Two exposed leucines, flanked by glutamates, an arginine and loops with accessible backbone, pose a mixed problem in recognition. A partner must cover the hydrocarbon while compensating nearby polar groups for the water they lose. This site belongs to competence protein ComEA from Gammaproteobacteria, and the partner is a 78-residue helical minibinder. All structures and changes in binding described here come from computation, not experiment.

Target sequence: MTQTISWIRTGLLAFALTFVPASLSLAAEGNTATAPVTDKVNINTADAQTMASKLKGIGLKKAEAIVAYRTANGEFKHLEELLLVRGIGQSILEKNQHSISL

Starting binder: DSSDEEERERIRLTAIRVVHRAFNRLDDDDDDDDDDDEDNRAIIERKIEKITRLIKEGGDIRELREDIRELRDVLERN

Co-folded model of the target and the binder:
């Protein structure tokens, strides 16, 4: 009983990297539109460009004034403190009250 | 005791509104008449900075009331 061990060392194939890009949301394809992101802007952390692009009636210059205010005077604690920023009035505050977070 | 806290908050809100009026005055007085407007603008700007600091730091309420009155008086002069 001579089992010629001719299984040549062809075990080279077993190392296929099993990193599976298929772990990539294949099952969630139907509802990928459920990004649960509120589009609120945190005025204590956002930079001037972000605030200018997302807030109505606030251009880059007013957004820079917001950043300068919080840098010099500390973070906003109340939404009404935006009125302490030059160029931001009640109308702008009301337009953006639902888009601002602290 | 608790009425002091309500009074302080009311004065703080008043201060915010007077500062906002002051900013509107500064933006409307853009005519460059080169009389003594530059001194008035400097006074208004300095008062705004002081009042803002008192609001944020929780400064003496008496001082805040006085500064509000002074700024309001400057705004009413023409």
């Amino acid at each position: 009983m001579t089992q010629t061990i001719s299984w040549i060392r062809t075990g080279l194939l077993a190392f296929a990297l099993t990193f599976v890009p298929a772990s990539l949301s294949l099952a969630a394809e139907g509802n990928t539109a459920t990004a649960p992101v509120t589009d609120k802007v945190n005025i204590n952390t956002a930079d001037a460009q972000t605030m200018a692009s997302k807030l109505k009636g606030i251009g880059l210059k007013k957004a820079e004034a917001i950043v300068a205010y919080r840098t010099a005077n500390g973070e906003f604690k109340h939404l009404e403190e935006l009125l302490l920023v030059r160029g931001i009035g009640q109308s702008i505050l009301e337009k953006n009250q639902h888009s601002i977070s602290l | 005791d608790s009425s002091d806290e309500e009074e302080r908050e009311r004065i703080r809100l008043t201060a915010i509104r007077v500062v906002h009026r002051a900013f509107n005055r500064l933006d409307d007085d853009d005519d460059d008449d080169d009389d003594d407007d530059e001194d008035n603008r400097a006074i208004i700007e300095r008062k705004i900075e002081k009042i803002t600091r008192l609001i944020k730091e929780g400064g003496d309420i008496r001082e805040l009331r006085e500064d509000i009155r002074e700024l309001r008086d400057v705004l009413e002069r023409n």

On the binder's first helix, I16, V19 and F23 gather around target L84, with I16 also reaching L83. Binder H20 lies against target G89, while F23, L26 and D27 meet target R86. From the second helix, T52 touches target Y69, I55 touches L84, and K56 engages E75 and E81. Mutations always refer to the binder, and each step is compared with the baseline, the best design so far.

The first step, I16V+H20Y+D27K+T52S, is predicted to diminish binding greatly. No reliable pose emerges, so explanations rest on the starting contacts. Valine offers less surface to target L83 and L84, and lysine puts a positive charge where aspartate pairs with target R86. Either could be costly, as could the other two mutations.

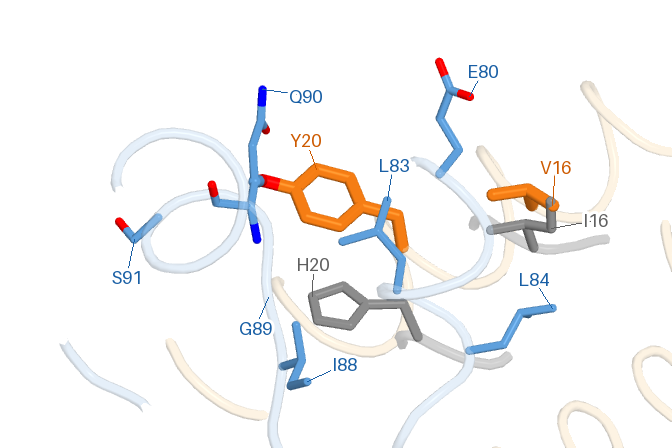
I16V and H20Y near target L83, L84 and G89, with old side chains gray, new ones orange and target residues blue. In every panel, a dashed line is a polar contact in that particular model; the description keeps to bonds found in a majority of the models.

R12S+I16L+L26V+K56Y is predicted to destabilize the complex severely. The binder again finds no dependable placement. Binder R12 only grazes target H78, but K56 supplies a salt bridge to E81 and a hydrogen bond to the E75 backbone. Tyrosine cannot replace that charge, a plausible liability alongside the two reshaped aliphatic contacts.

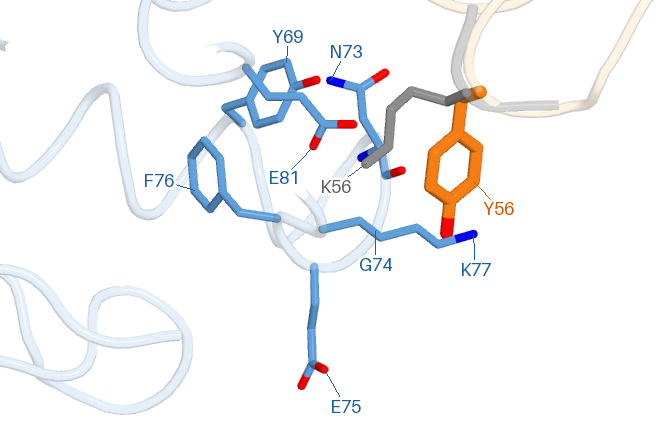
K56Y, laid onto the baseline pose, near target E75 and E81.

With D1S+A15G+F23N+D29E, predicted binding is essentially unchanged. Binder F23 packs against target L84, V85 and R86, whereas asparagine keeps the R86 contact and hydrogen-bonds to the L84 backbone. The other mutated positions make no lasting contact. Elsewhere, binder D30 gains a salt bridge to target R86, H20 reaches L83 and K56 bonds to the G74 backbone, while I55 leaves L84. Polar gains may offset lost packing, and the starting design remains the baseline.

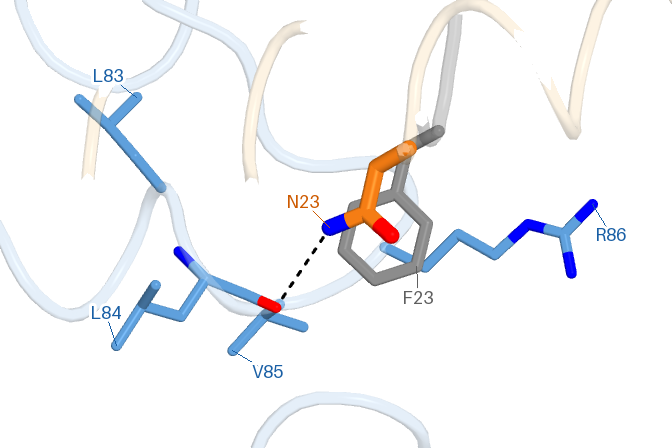
F23N beside target L84, V85 and R86.

A large loss of binding is predicted for R12Q+I16E+F23Y+D27N. The model cannot settle on a pose. Glutamate at 16 would bring charge against the target's leucines, and asparagine at 27 would give up the ionic pairing with target R86, though neither is tested alone.

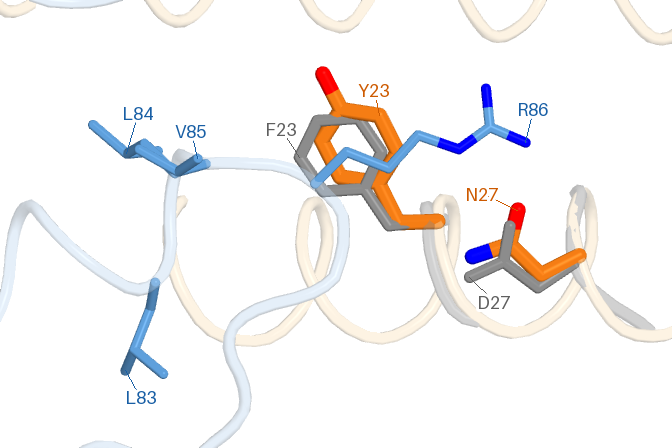
D27N and F23Y, laid onto the baseline pose, near target L84 and R86.

I16L+D27G is predicted to diminish binding. The docking is uncertain here too. Leucine preserves hydrophobicity but branches differently against target L83 and L84, while glycine removes the partner of target R86 and tends to loosen a helix.

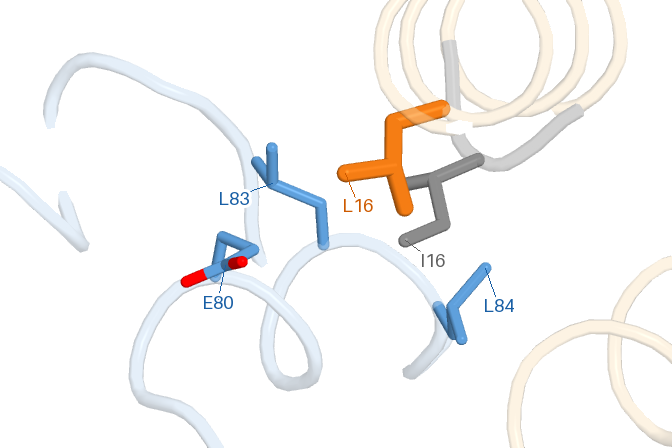
I16L beside target E80, L83 and L84.

R17F+H20N is predicted to boost binding greatly. Binder R17 has no steady contact, but phenylalanine packs against target L83. At 20, histidine's contact with target G89 gives way to an asparagine that touches L83 and hydrogen-bonds to the backbone of L83 and I88. The pair seems to answer both demands of the site, covering a leucine and satisfying the adjacent main chain. Both mutations enter the baseline, their separate shares unknown.

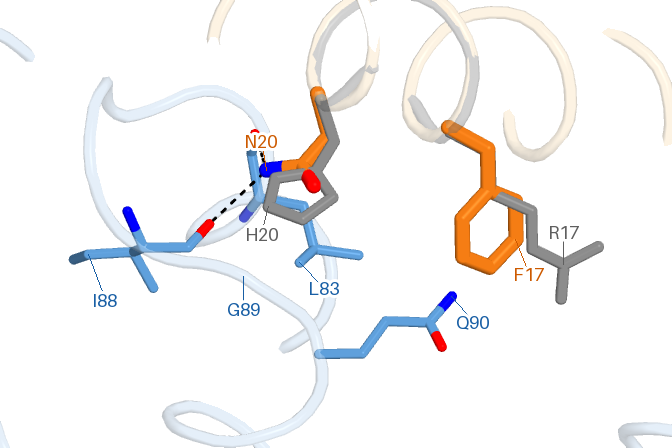
H20N and R17F near target L83, I88 and G89, with the old binder laid onto the new pose.

For F23D+D27E, the prediction is a sharply destabilized complex. No convincing pose remains. Extra acid near target R86 might seem attractive, but aspartate at 23 would strip the aromatic cover from target L84 and V85, and glutamate at 27 changes the reach of the salt bridge.

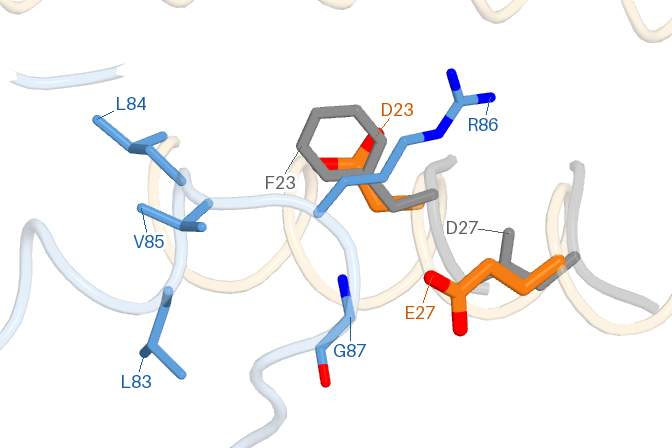
F23D and D27E near target L84, V85 and R86.

F17W+L26R is predicted to weaken binding. Tryptophan retains target L83 and adds Q90, but arginine at 26 loses leucine's packing on target R86. Binder R41 also moves away from R86, which should ease repulsion. The lost packing or the new positive charge may outweigh these gains, although the larger ring could itself fit less well.

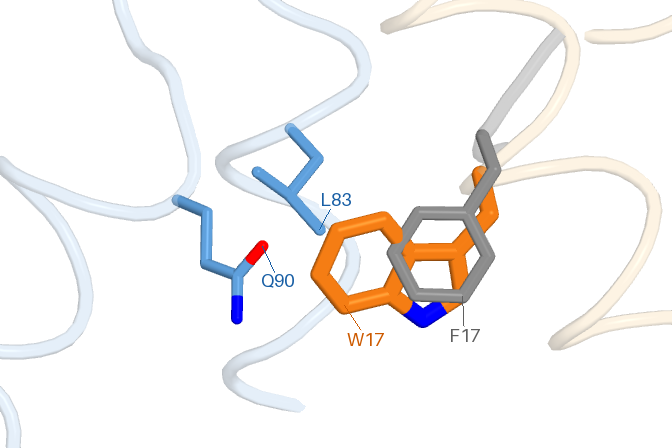
F17W beside target L83 and Q90.

Predicted binding falls steeply with F17Q+N20L+L26E. The resulting pose is unreliable. Glutamine removes the ring from target L83, leucine cannot reproduce asparagine's side-chain hydrogen bonds, and glutamate replaces a nonpolar contact with target R86.

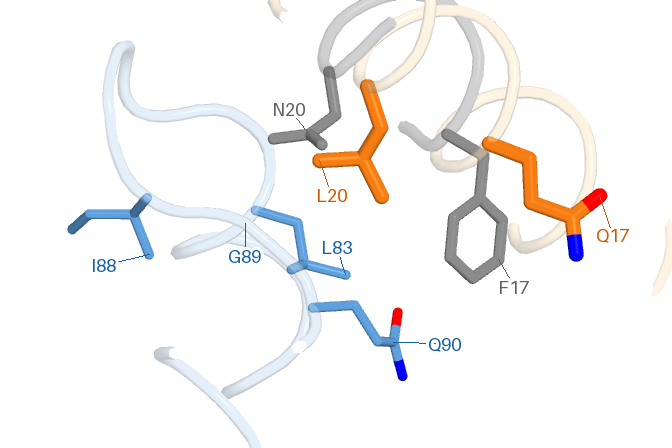
N20L and F17Q near target L83, I88 and Q90.

A15G+D39R+T52I is predicted to stabilize the complex. Position 52 trades threonine's contact with target Y69 for isoleucine packing on L84, which binder I55 relinquishes. Better coverage of that leucine is a reasonable explanation, since positions 15 and 39 make no steady contact, but indirect effects remain possible. All three mutations are carried forward.

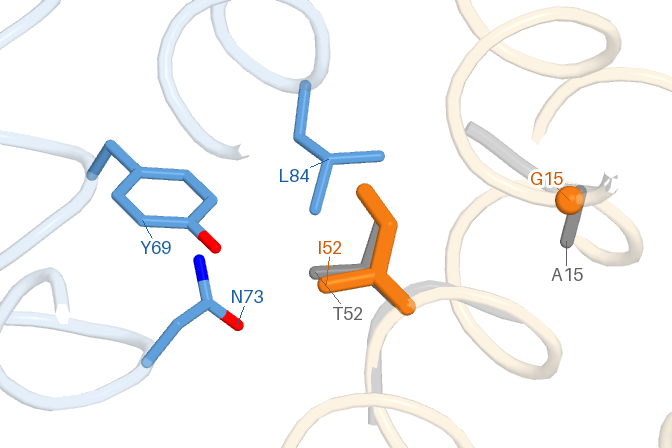
T52I and A15G, with target Y69, N73 and L84.

F17R+D30A+D36A is predicted to diminish binding. Restoring arginine at 17 removes packing on target L83 and on Q90, which phenylalanine also reaches in this baseline. Neither aspartate has a steady target partner, so the result suggests that the ring contributes in its own right.

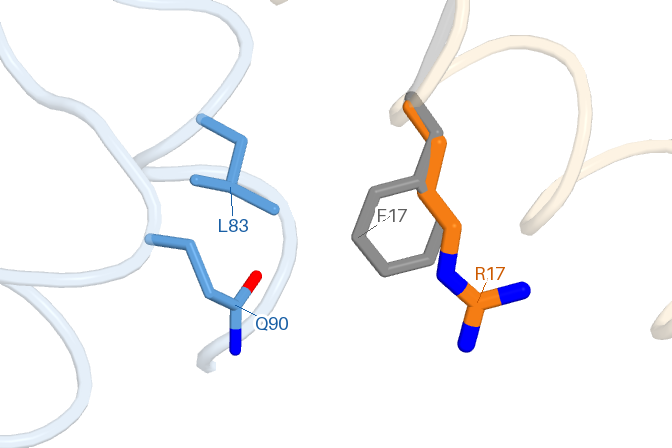
F17R near target L83 and Q90.

The next step, D37A+I52R+K56R+R77N, is predicted to destabilize the complex. Arginine at 52 still touches target L84, bonds to its backbone and reaches Y69. Arginine at 56 keeps the links to target E75 and E81 and adds backbone bonds to N73 and G74. Binder positions 37 and 77 make no steady contact. The richer network does not explain the loss, though desolvating and immobilizing two neighbouring arginines may be expensive.

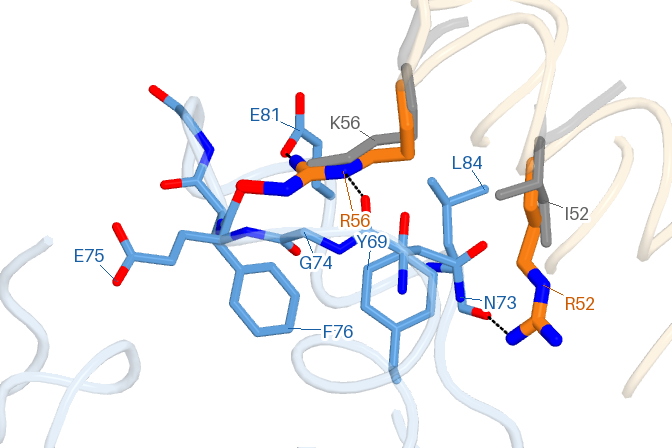
K56R and I52R near target Y69, E75, E81 and L84.

E6R+D31E+D37A+V74F is predicted to boost binding. None of these binder positions holds a contact with the target before or after, so the interface offers no direct explanation. Reduced negative charge or a steadier fold might contribute. All four mutations join the baseline.

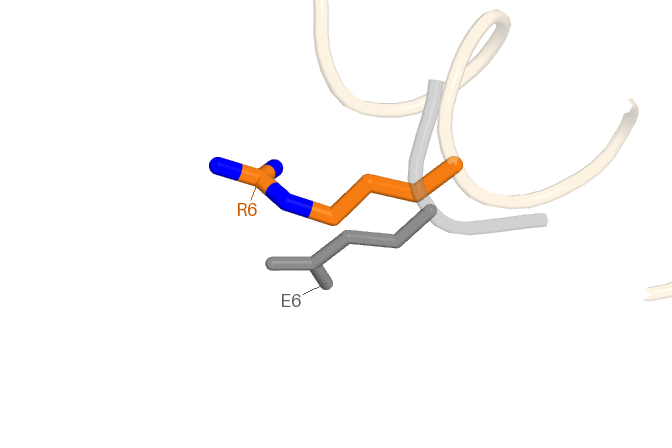
E6R, with no target residue close enough to be drawn.

E38R+E76R leaves predicted binding about where it is. Both binder positions lack steady target contacts with either charge, so making the binder more positive is evidently not enough. The baseline stands.

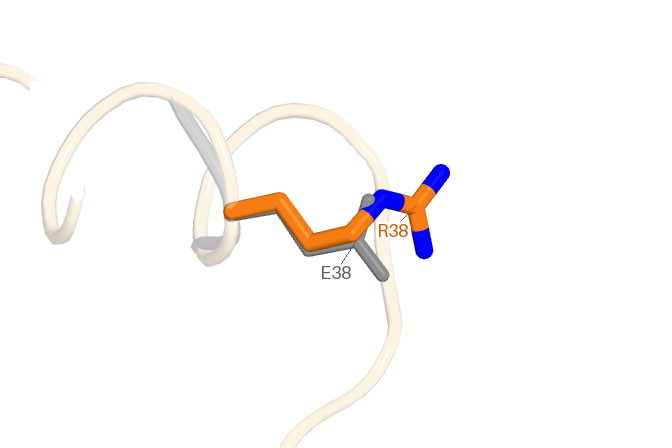
E38R, with the old binder laid onto the new pose and no target residue near enough to draw.

N20W+F23E+K56V is predicted to destabilize the complex drastically. No trustworthy arrangement is found. Tryptophan could crowd the target backbone at L83 and I88, glutamate puts charge beside L84 and V85, and valine has neither the reach nor the charge to engage E75 and E81.

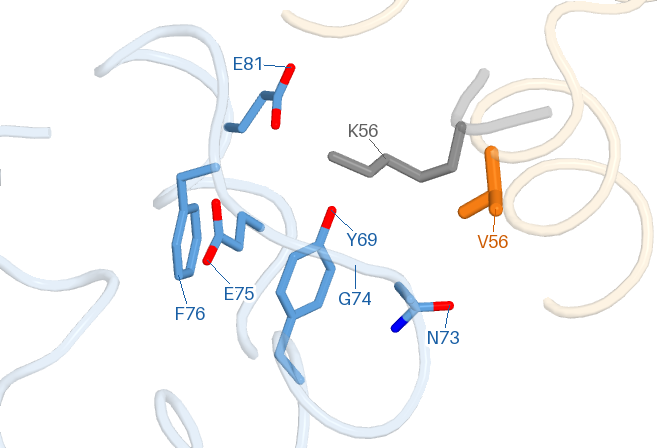
K56V, laid onto the baseline pose, near target N73, E75 and E81.

With N20R+F23L+L26M+D27A, a major drop in binding is predicted. The pose shifts, although arginine at 20 keeps the backbone bonds to target L83 and I88. Leucine at 23 abandons target L84, V85 and R86 and merely brushes I8. Positions 26 and 27 lose R86, as does binder E45, which forms a salt bridge with it in the baseline. The backbone bonds apparently cannot make up for releasing this arginine and its neighbours.

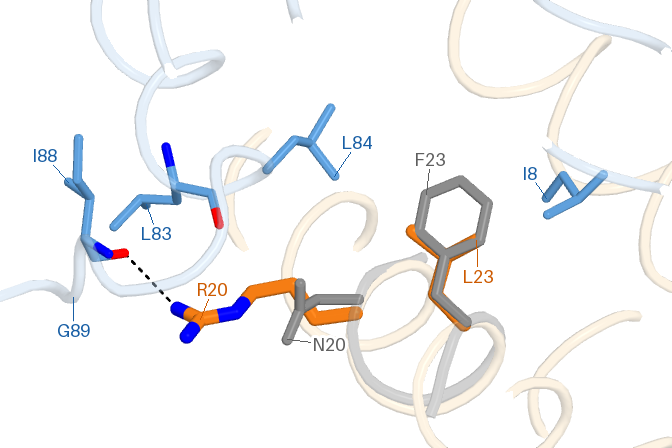
N20R and F23L near target I8, L83, L84 and I88, with the old binder laid onto the new pose.

V19W+L26Q+D27Y+K56R is predicted to diminish binding severely. The binder's placement is again unresolved. Tryptophan may be too large for valine's space against target L84, and the mutations at 26 and 27 alter both the packing and the charge around target R86. Arginine at 56 preserves the charge facing target E81, but its own effect is unknown.

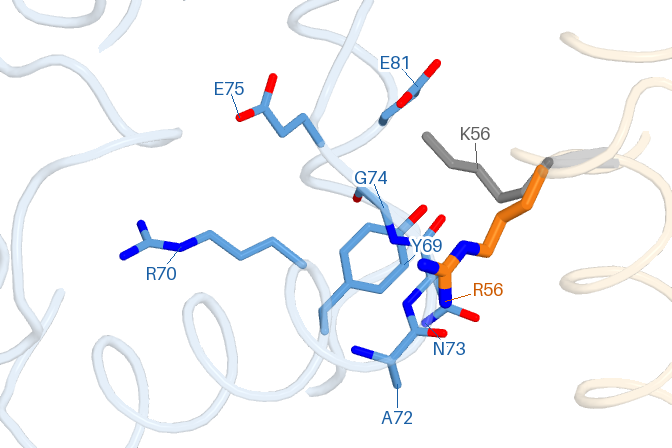
K56R, laid onto the baseline pose, near target N73, E75 and E81.

The best design overall carries E6R+A15G+R17F+H20N+D31E+D37A+D39R+T52I+V74F. It has a confidently modelled interface and is predicted to bind far better than the starting design.

Final binder: DSSDERERERIRLTGIFVVNRAFNRLDDDDEDDDDDAERNRAIIERKIEKIIRLIKEGGDIRELREDIRELRDFLERN

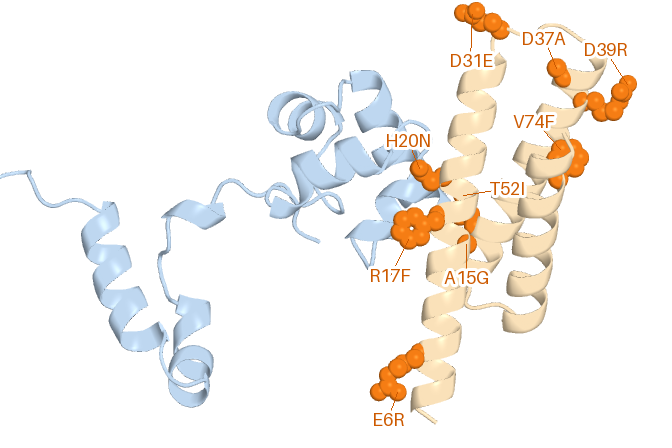
The final complex, with the target pale blue, the binder pale orange and side chains that differ from the start as orange spheres.

The predictions favor a binder that surrounds target L83 and L84 with fitted nonpolar side chains: isoleucine at 16 and 52, phenylalanine at 17 and 23, and valine at 19, with binder L13 packing on target E80 alongside. Asparagine at 20 supplies hydrogen bonds to the target's L83 and I88 backbone, and asparagine also appears tolerable at 23. Target R86 is best met by packing from binder F23 and L26 and by the acids D27 and E45, while binder K56 pairs with target E81 and the E75 backbone.

The predictions disfavor acids at 16 or 23, arginine at 17 or 52, bulky replacements at 19 or 20, and loss of the charge at 27 or 56. Because these mutations all come in combinations, each warning is an inference. Across the site, covering the leucines while keeping the surrounding polar groups paired appears to matter more than simply adding contacts.